Our target was a phage tail assembly chaperone from Pseudomonas, or possibly one domain of it.

Its sequence: MTAFYSPSEQGFFDTAFHSKKQIPADSIVITEPQRKELIAGMSQGHLVQVDSAGVLALVASPAEPSAPARIERAWRDGVLASMVWLRDRHRDQLELGSSTSLTVEQFTELLAFMQALRDWPQSSAFPDVSQRPESPVWLADQTQ

The 67-residue starting minibinder: SLSRRERRRRRLYRLAEELADDFGMSVKEFLKMMGFKNIDEMLKFPDFDPDEFRRYFRRFAGDDDDD

Modelled complex:
Amino acid sequence: MTAFYSPSEQGFFDTAFHSKKQIPADSIVITEPQRKELIAGMSQGHLVQVDSAGVLALVASPAEPSAPARIERAWRDGVLASMVWLRDRHRDQLELGSSTSLTVEQFTELLAFMQALRDWPQSSAFPDVSQRPESPVWLADQTQ
Amino acid sequence: SLSRRERRRRRLYRLAEELADDFGMSVKEFLKMMGFKNIDEMLKFPDFDPDEFRRYFRRFAGDDDDD
């Protein structure tokens, strides 16, 4: 198993999970300890730089400084995922012609909240926790 | 009902979510870091083993003396 880092893709490749066609031509062979260190640094918001000799280093990124941004994306993804069952239930109830657990107004609010969550990382306020899309007030009753 | 391809797509997406959460990343950021442009690119690797991929990343959790 051979591990690589590609400067052009800013990503890691491995012959265990990538075909030859998927591995960029500019890929640099790295060791497993190097990959672990680089991935850990990138998860903290650092960038990988490569010098002319092919030496890899981690540097802080002014554009992506932050554990807050990573944490906020994880929060958004988790909340969005937890809303899917409410949406699917409502749509199933409508298709069955049965009464729905959510009102039309609540379902509209649910869809709007899910869309606001999808758009949240592109907001200028992201990742400020105080500026999160506001959940519908009735939603707390559904999470029990 | 979901097609076989769509069920596999959803399983791979859930795996990517699980691992991305472990690294504090969005799924999109995680996939890009791991050399996939999107979830569909993972589907193009027919021998992709989700359990082997998961084990691969657990080595970063501090118990990496297993080989």

The site combined a strand around Phe12, a loop carrying Phe17 and His18, and a helical face running from Glu32 to Ser43. Every structure and outcome here came from computer prediction, and none was measured in a laboratory. Each variant was compared with its parent, the best design up to that point.

The first variant combined M25A and F48L, in binder loops where Met25 had rested against target Ser43 and Phe48 against Phe17. Predicted affinity decreased. No reliable pose emerged, and either smaller side chain might have been responsible.

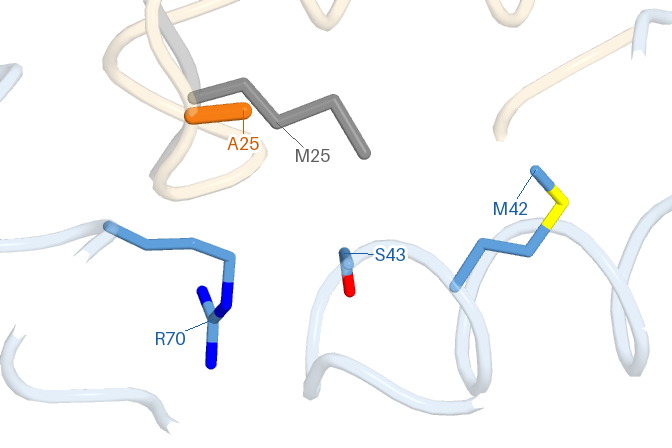
M25A overlaid on the parent's pose near target Met42, Ser43 and Arg70, with the old side chain gray, the new one orange and target residues blue. Only one of the repeated predictions is pictured each time, with dashes for its possible hydrogen bonds; only those that persist from model to model count as bonds in the text.

Next came K44E and F48K. Lys44, in the binder's third helix, had no lasting target contact, while Phe48 lay against Phe17. The calculation favored this variant, and it became the parent. Lys48 still packed on Phe17, presumably through its hydrocarbon stem, and Glu44 grazed Gln22. The pose shifted: binder Tyr56 lost its hydrogen bond to Arg35, but binder Glu17 formed a salt bridge with target Arg91, as did binder Asp21 with Arg87 and Arg118. That charge pairing may explain the gain.

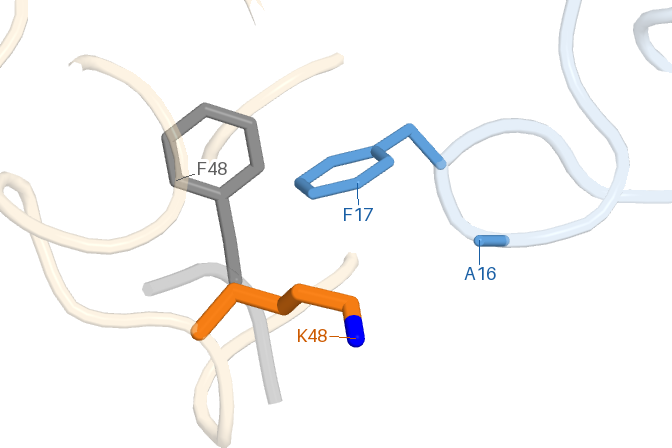
F48K beside target Ala16 and Phe17.

F23N, G24Y, G62S and D64E followed together. Phe23, in the first helix, had packed on target Ile39 and Ser43, and the Gly24 backbone had hydrogen-bonded to Arg76. In the tail, Gly62 grazed Lys36 and Asp64 had no steady partner. Predicted affinity fell sharply. Asn23 hydrogen-bonded to Ser43 but left Ile39, Tyr24 lost the backbone bond, and the tail contacts were unchanged. A polar residue at 23 or a bulky one in the glycine's loop could have been costly.

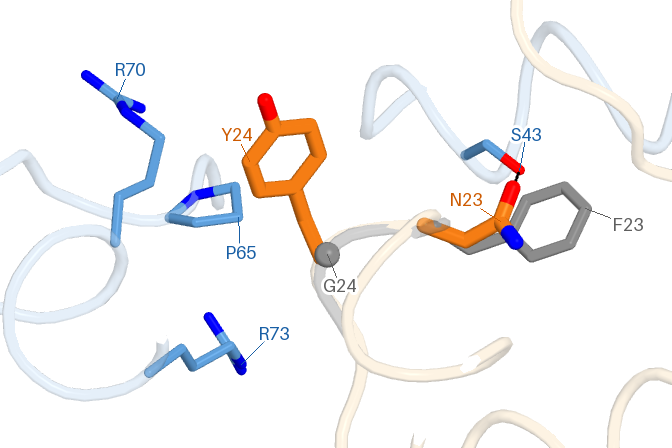
G24Y and F23N near target Ser43, Pro65, Arg70 and Arg73.

E41D shortened a third-helix glutamate that had only brushed target Gln22. The calculation was indifferent, so the parent stayed. Asp41 made a backbone hydrogen bond to Gln22, apparently of little value.

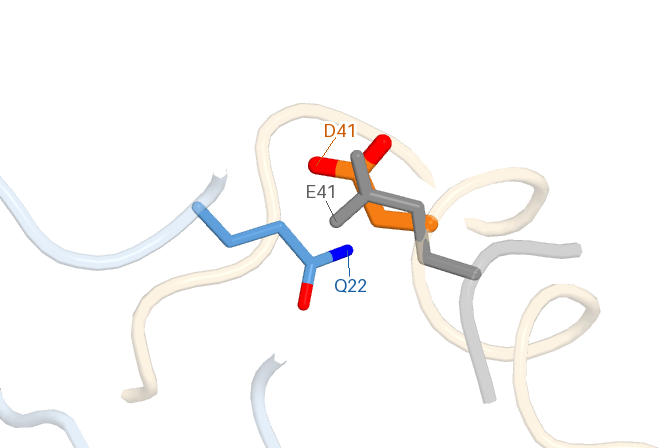
E41D beside target Gln22.

E29Q removed the charge from a second-helix residue that had packed on target Gln122 and hydrogen-bonded to it. Predicted affinity held steady, and the substitution was not kept. Gln29 only skimmed Gln122, suggesting that the bond was dispensable.

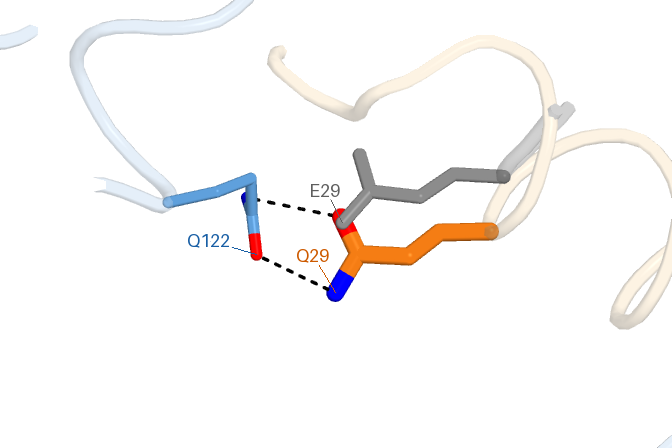
E29Q beside target Gln122.

In the fourth helix, F60A removed a ring that had lain against target Arg35 and Ile39. Predicted affinity increased, making this the new parent. Ala60 kept the Arg35 contact and gave up Ile39. Lost contact does not itself explain a gain, but perhaps the ring had crowded the target helix.

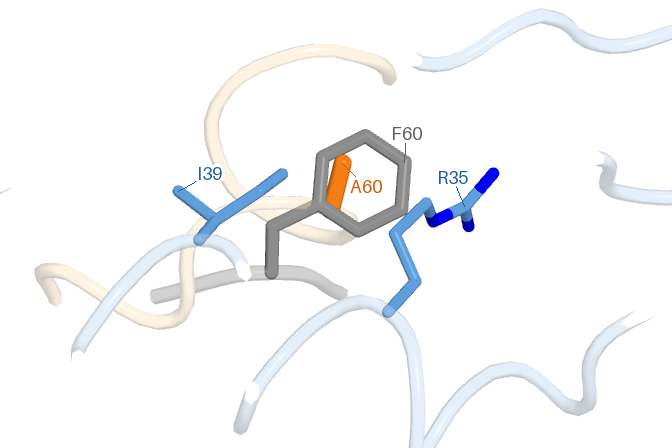
F60A facing target Arg35 and Ile39.

F53Y added a hydroxyl to another fourth-helix ring, which packed on target Phe17. The variant was neither favored nor disfavored, and was set aside. Tyr53 packed the same way, so either ring seemed adequate.

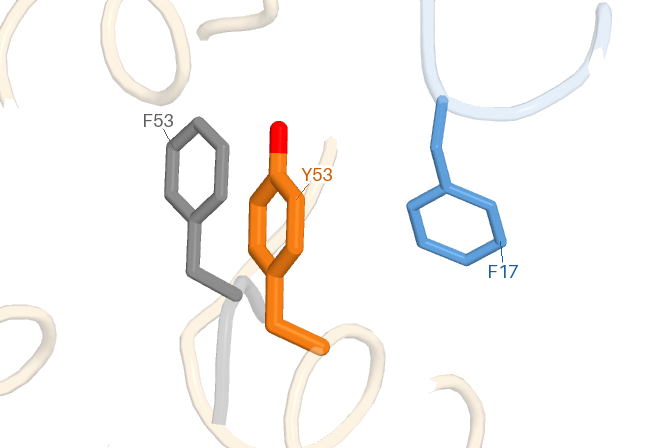
F53Y against target Phe17.

A60Y was then paired with A61G. Ala60 had touched target Arg35, and Ala61 had brushed Lys36 and Ile39. The calculation strongly disfavored the pair. Tyr60 hydrogen-bonded to Glu32 and Arg35 and also packed on Lys36 and Ile39, while Gly61 lost contact. More contacts were no guarantee of a better design: the ring may have restored the crowding, and glycine may have loosened the helix.

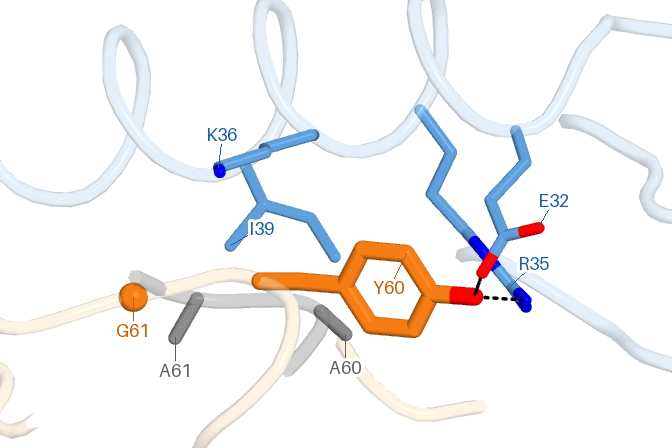
A60Y and A61G along target Glu32, Arg35, Lys36 and Ile39.

Another variant carried F45P, E52D, F53Y and A60Y. Loop residue Phe45 had packed on target Phe17, His18 and Gln22, Glu52 had grazed Phe17, Phe53 had packed on it, and Ala60 had met Arg35. Predicted affinity went down. Pro45 and Asp52 only brushed Phe17, and Tyr53 kept its packing. Tyr60 again bonded to Glu32 and Arg35, and binder Tyr56 regained its bond to Arg35. Bulk at 60 was again a suspect, though so was the rigid proline.

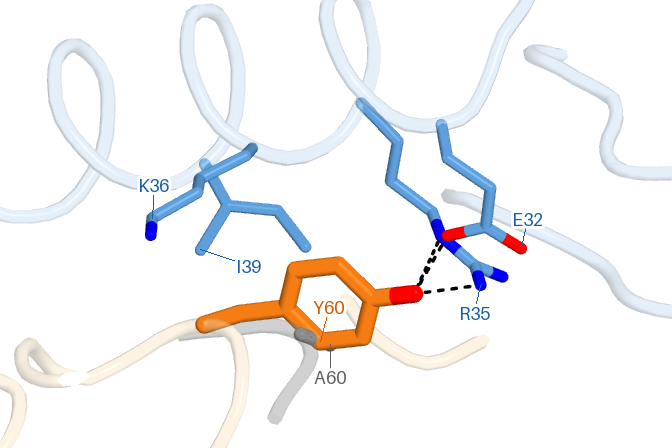
A60Y near target Glu32, Arg35, Lys36 and Ile39.

G35L altered a binder loop glycine whose backbone had hydrogen-bonded to the target's Phe12 backbone and to His18. Predicted affinity dropped steeply. The complex had no dependable pose. Glycine fits tight spaces and adopts backbone angles that leucine strains to reach, and this pairing with the target strand probably needed those properties.

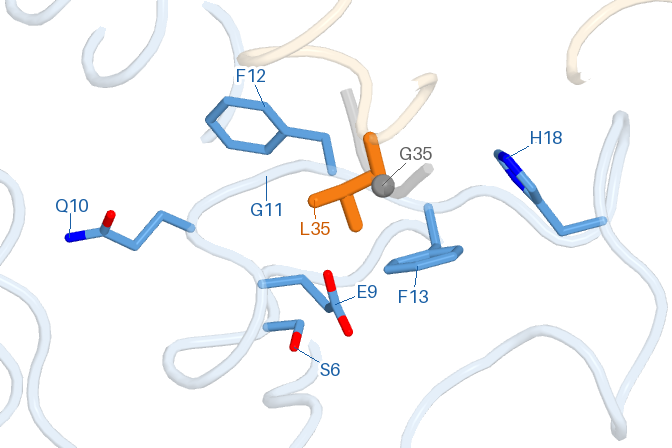
G35L near target Gln10, Gly11, Phe12, Phe13 and His18.

M33S came with E52R. Met33, in the second helix, had made a backbone hydrogen bond with target Phe12 and packed among Phe12, Ile39 and Met42; Glu52 had grazed Phe17. This variant was heavily disfavored. It yielded no trustworthy pose. Small, polar serine probably could not fill the hydrophobic patch, although the charge reversal may have contributed.

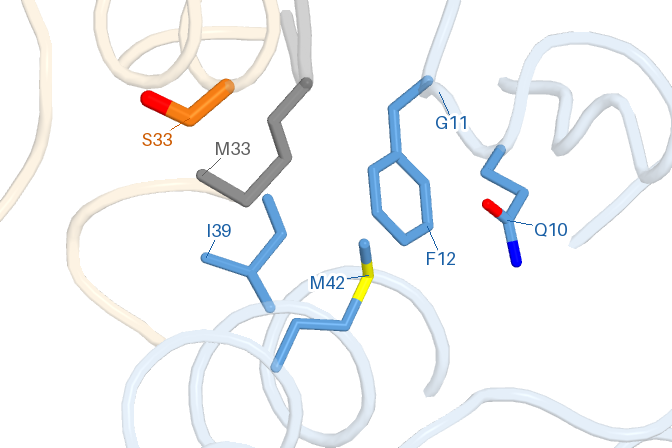
M33S overlaid on the parent's pose near target Phe12, Ile39 and Met42.

M25W and R59L came next. Met25 had packed on target Ser43, and Arg59, in the fourth helix, had formed a salt bridge with Glu32 despite lying near the like-charged Arg35. A large decrease in predicted affinity followed. Trp25 only skimmed Met42, Ser43 and Arg70, and Leu59 packed on Lys36 with no salt bridge. Binder Tyr56 gained packing on Arg35, but Met33 lost Met42, Ala60 lost Arg35, and Gly24 lost a backbone bond to Arg73. Either the large ring or the missing charge could have unsettled the interface.

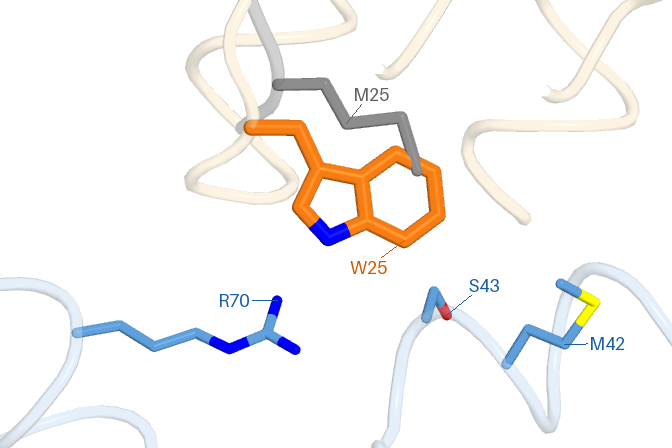
M25W near target Met42, Ser43 and Arg70.

F45I and Y56V replaced two aromatic residues. Phe45 had touched target Phe17, His18 and Gln22, and Tyr56, in the fourth helix, had covered Asp14 and Phe17. The calculation came down firmly against them. Both new side chains reached only Phe17, the pose shifted, and binder Gly35 lost its backbone bond with Phe12. Valine may have been too short to hold the binder in register, though it was not tried alone.

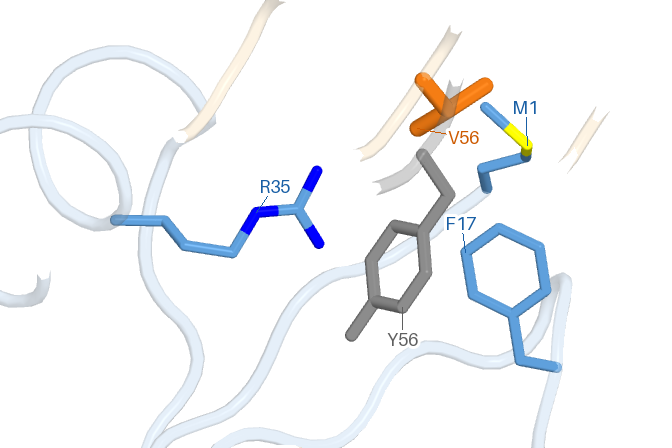
Y56V near target Met1, Phe17 and Arg35.

In the first helix, R14A was combined with E18Q. Arg14 had packed against the like-charged target Arg91, and Glu18 had brushed Arg87. Predicted affinity was essentially unchanged, and the parent remained. Ala14 only grazed Arg91, while Gln18 packed on Arg87 and hydrogen-bonded to Asp88. Binder Phe23 lost Ile39 and Gly24 lost its bond to Arg73, so gains and losses may have cancelled.

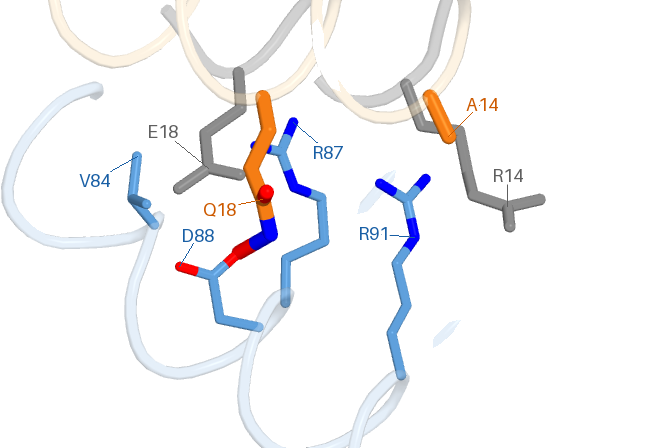
E18Q and R14A near target Val84, Arg87, Asp88 and Arg91.

R14H changed that same arginine beside target Arg91 on its own. The calculation showed no preference, so Arg14 stayed. His14 still packed on Arg91, suggesting that the charge repulsion had cost little.

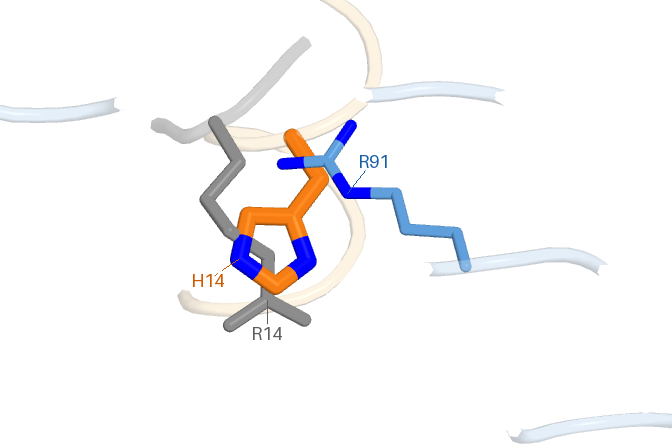
R14H against target Arg91.

M33F and F45Y enlarged Met33, which sat among target Phe12, Ile39 and Met42, and Phe45, which lay on Phe17, His18 and Gln22. Predicted affinity plunged. No convincing pose was found. The patch may need methionine's flexible shape as well as its hydrophobicity, although Tyr45 could share the blame.

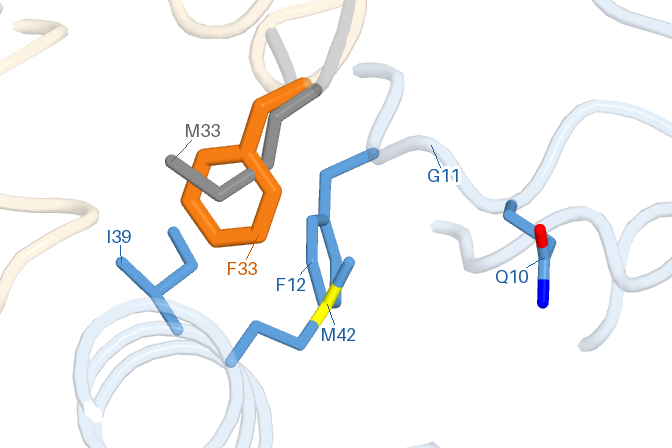
M33F overlaid on the parent's pose near target Phe12, Ile39 and Met42.

Y13E, F23M, F45A and E52D were made together. Tyr13, in the first helix, had no steady contact, Phe23 packed on target Ile39 and Ser43, Phe45 lay on Phe17, His18 and Gln22, and Glu52 grazed Phe17. The variant was favored and became the parent. Glu13 still had no partner, and Met23 and Ala45 kept only light contacts, but Asp52 packed on Phe17 and binder Lys48 reached Ala16. Smaller side chains may have let this region settle closer, though no single substitution could be credited.

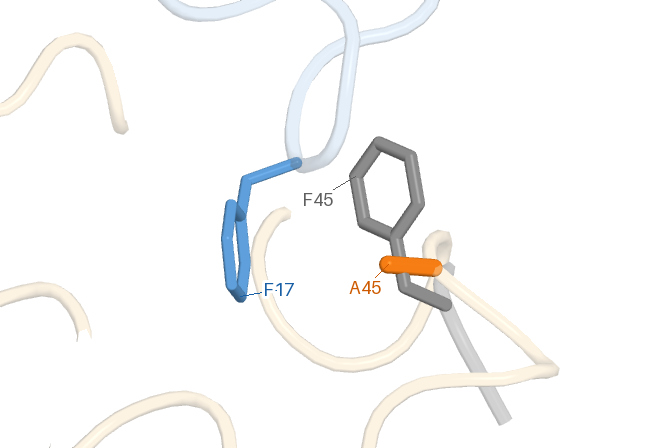
F45A beside target Phe17.

That variant was the best overall, carrying Y13E, F23M, K44E, F45A, F48K, E52D and F60A. Its interface was predicted with confidence, and the calculation favored it far above the start.

Its sequence: SLSRRERRRRRLERLAEELADDMGMSVKEFLKMMGFKNIDEMLEAPDKDPDDFRRYFRRAAGDDDDD

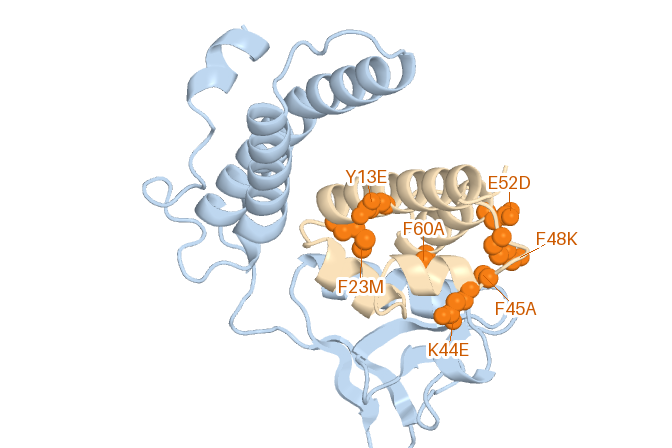
The final complex, with the target pale blue, the binder pale orange and side chains that differ from the start as orange spheres.

So what did this target want? The predictions favored glycine at binder position 35, pairing its backbone with target Phe12, and methionine at 33 against Phe12, Ile39 and Met42. Around target Phe17 they favored keeping Tyr56, accepted either phenylalanine or tyrosine at 53, and did not require rings at 45 or 48. Facing Arg35, they preferred alanine at 60 to an aromatic residue. The best design also kept Met25 on Ser43, Arg59 paired with Glu32, and binder Glu17 paired with Arg87, although none was tested alone.

The calculations argued against leucine at 35 and, less certainly because other substitutions came along, against serine or phenylalanine at 33, alanine or tryptophan at 25, valine at 56 and tyrosine at 60. Changes at positions 14, 29 and 41 mattered little. Overall, the predictions favored preserving the backbone pairing and its hydrophobic neighbor while trimming bulk nearby.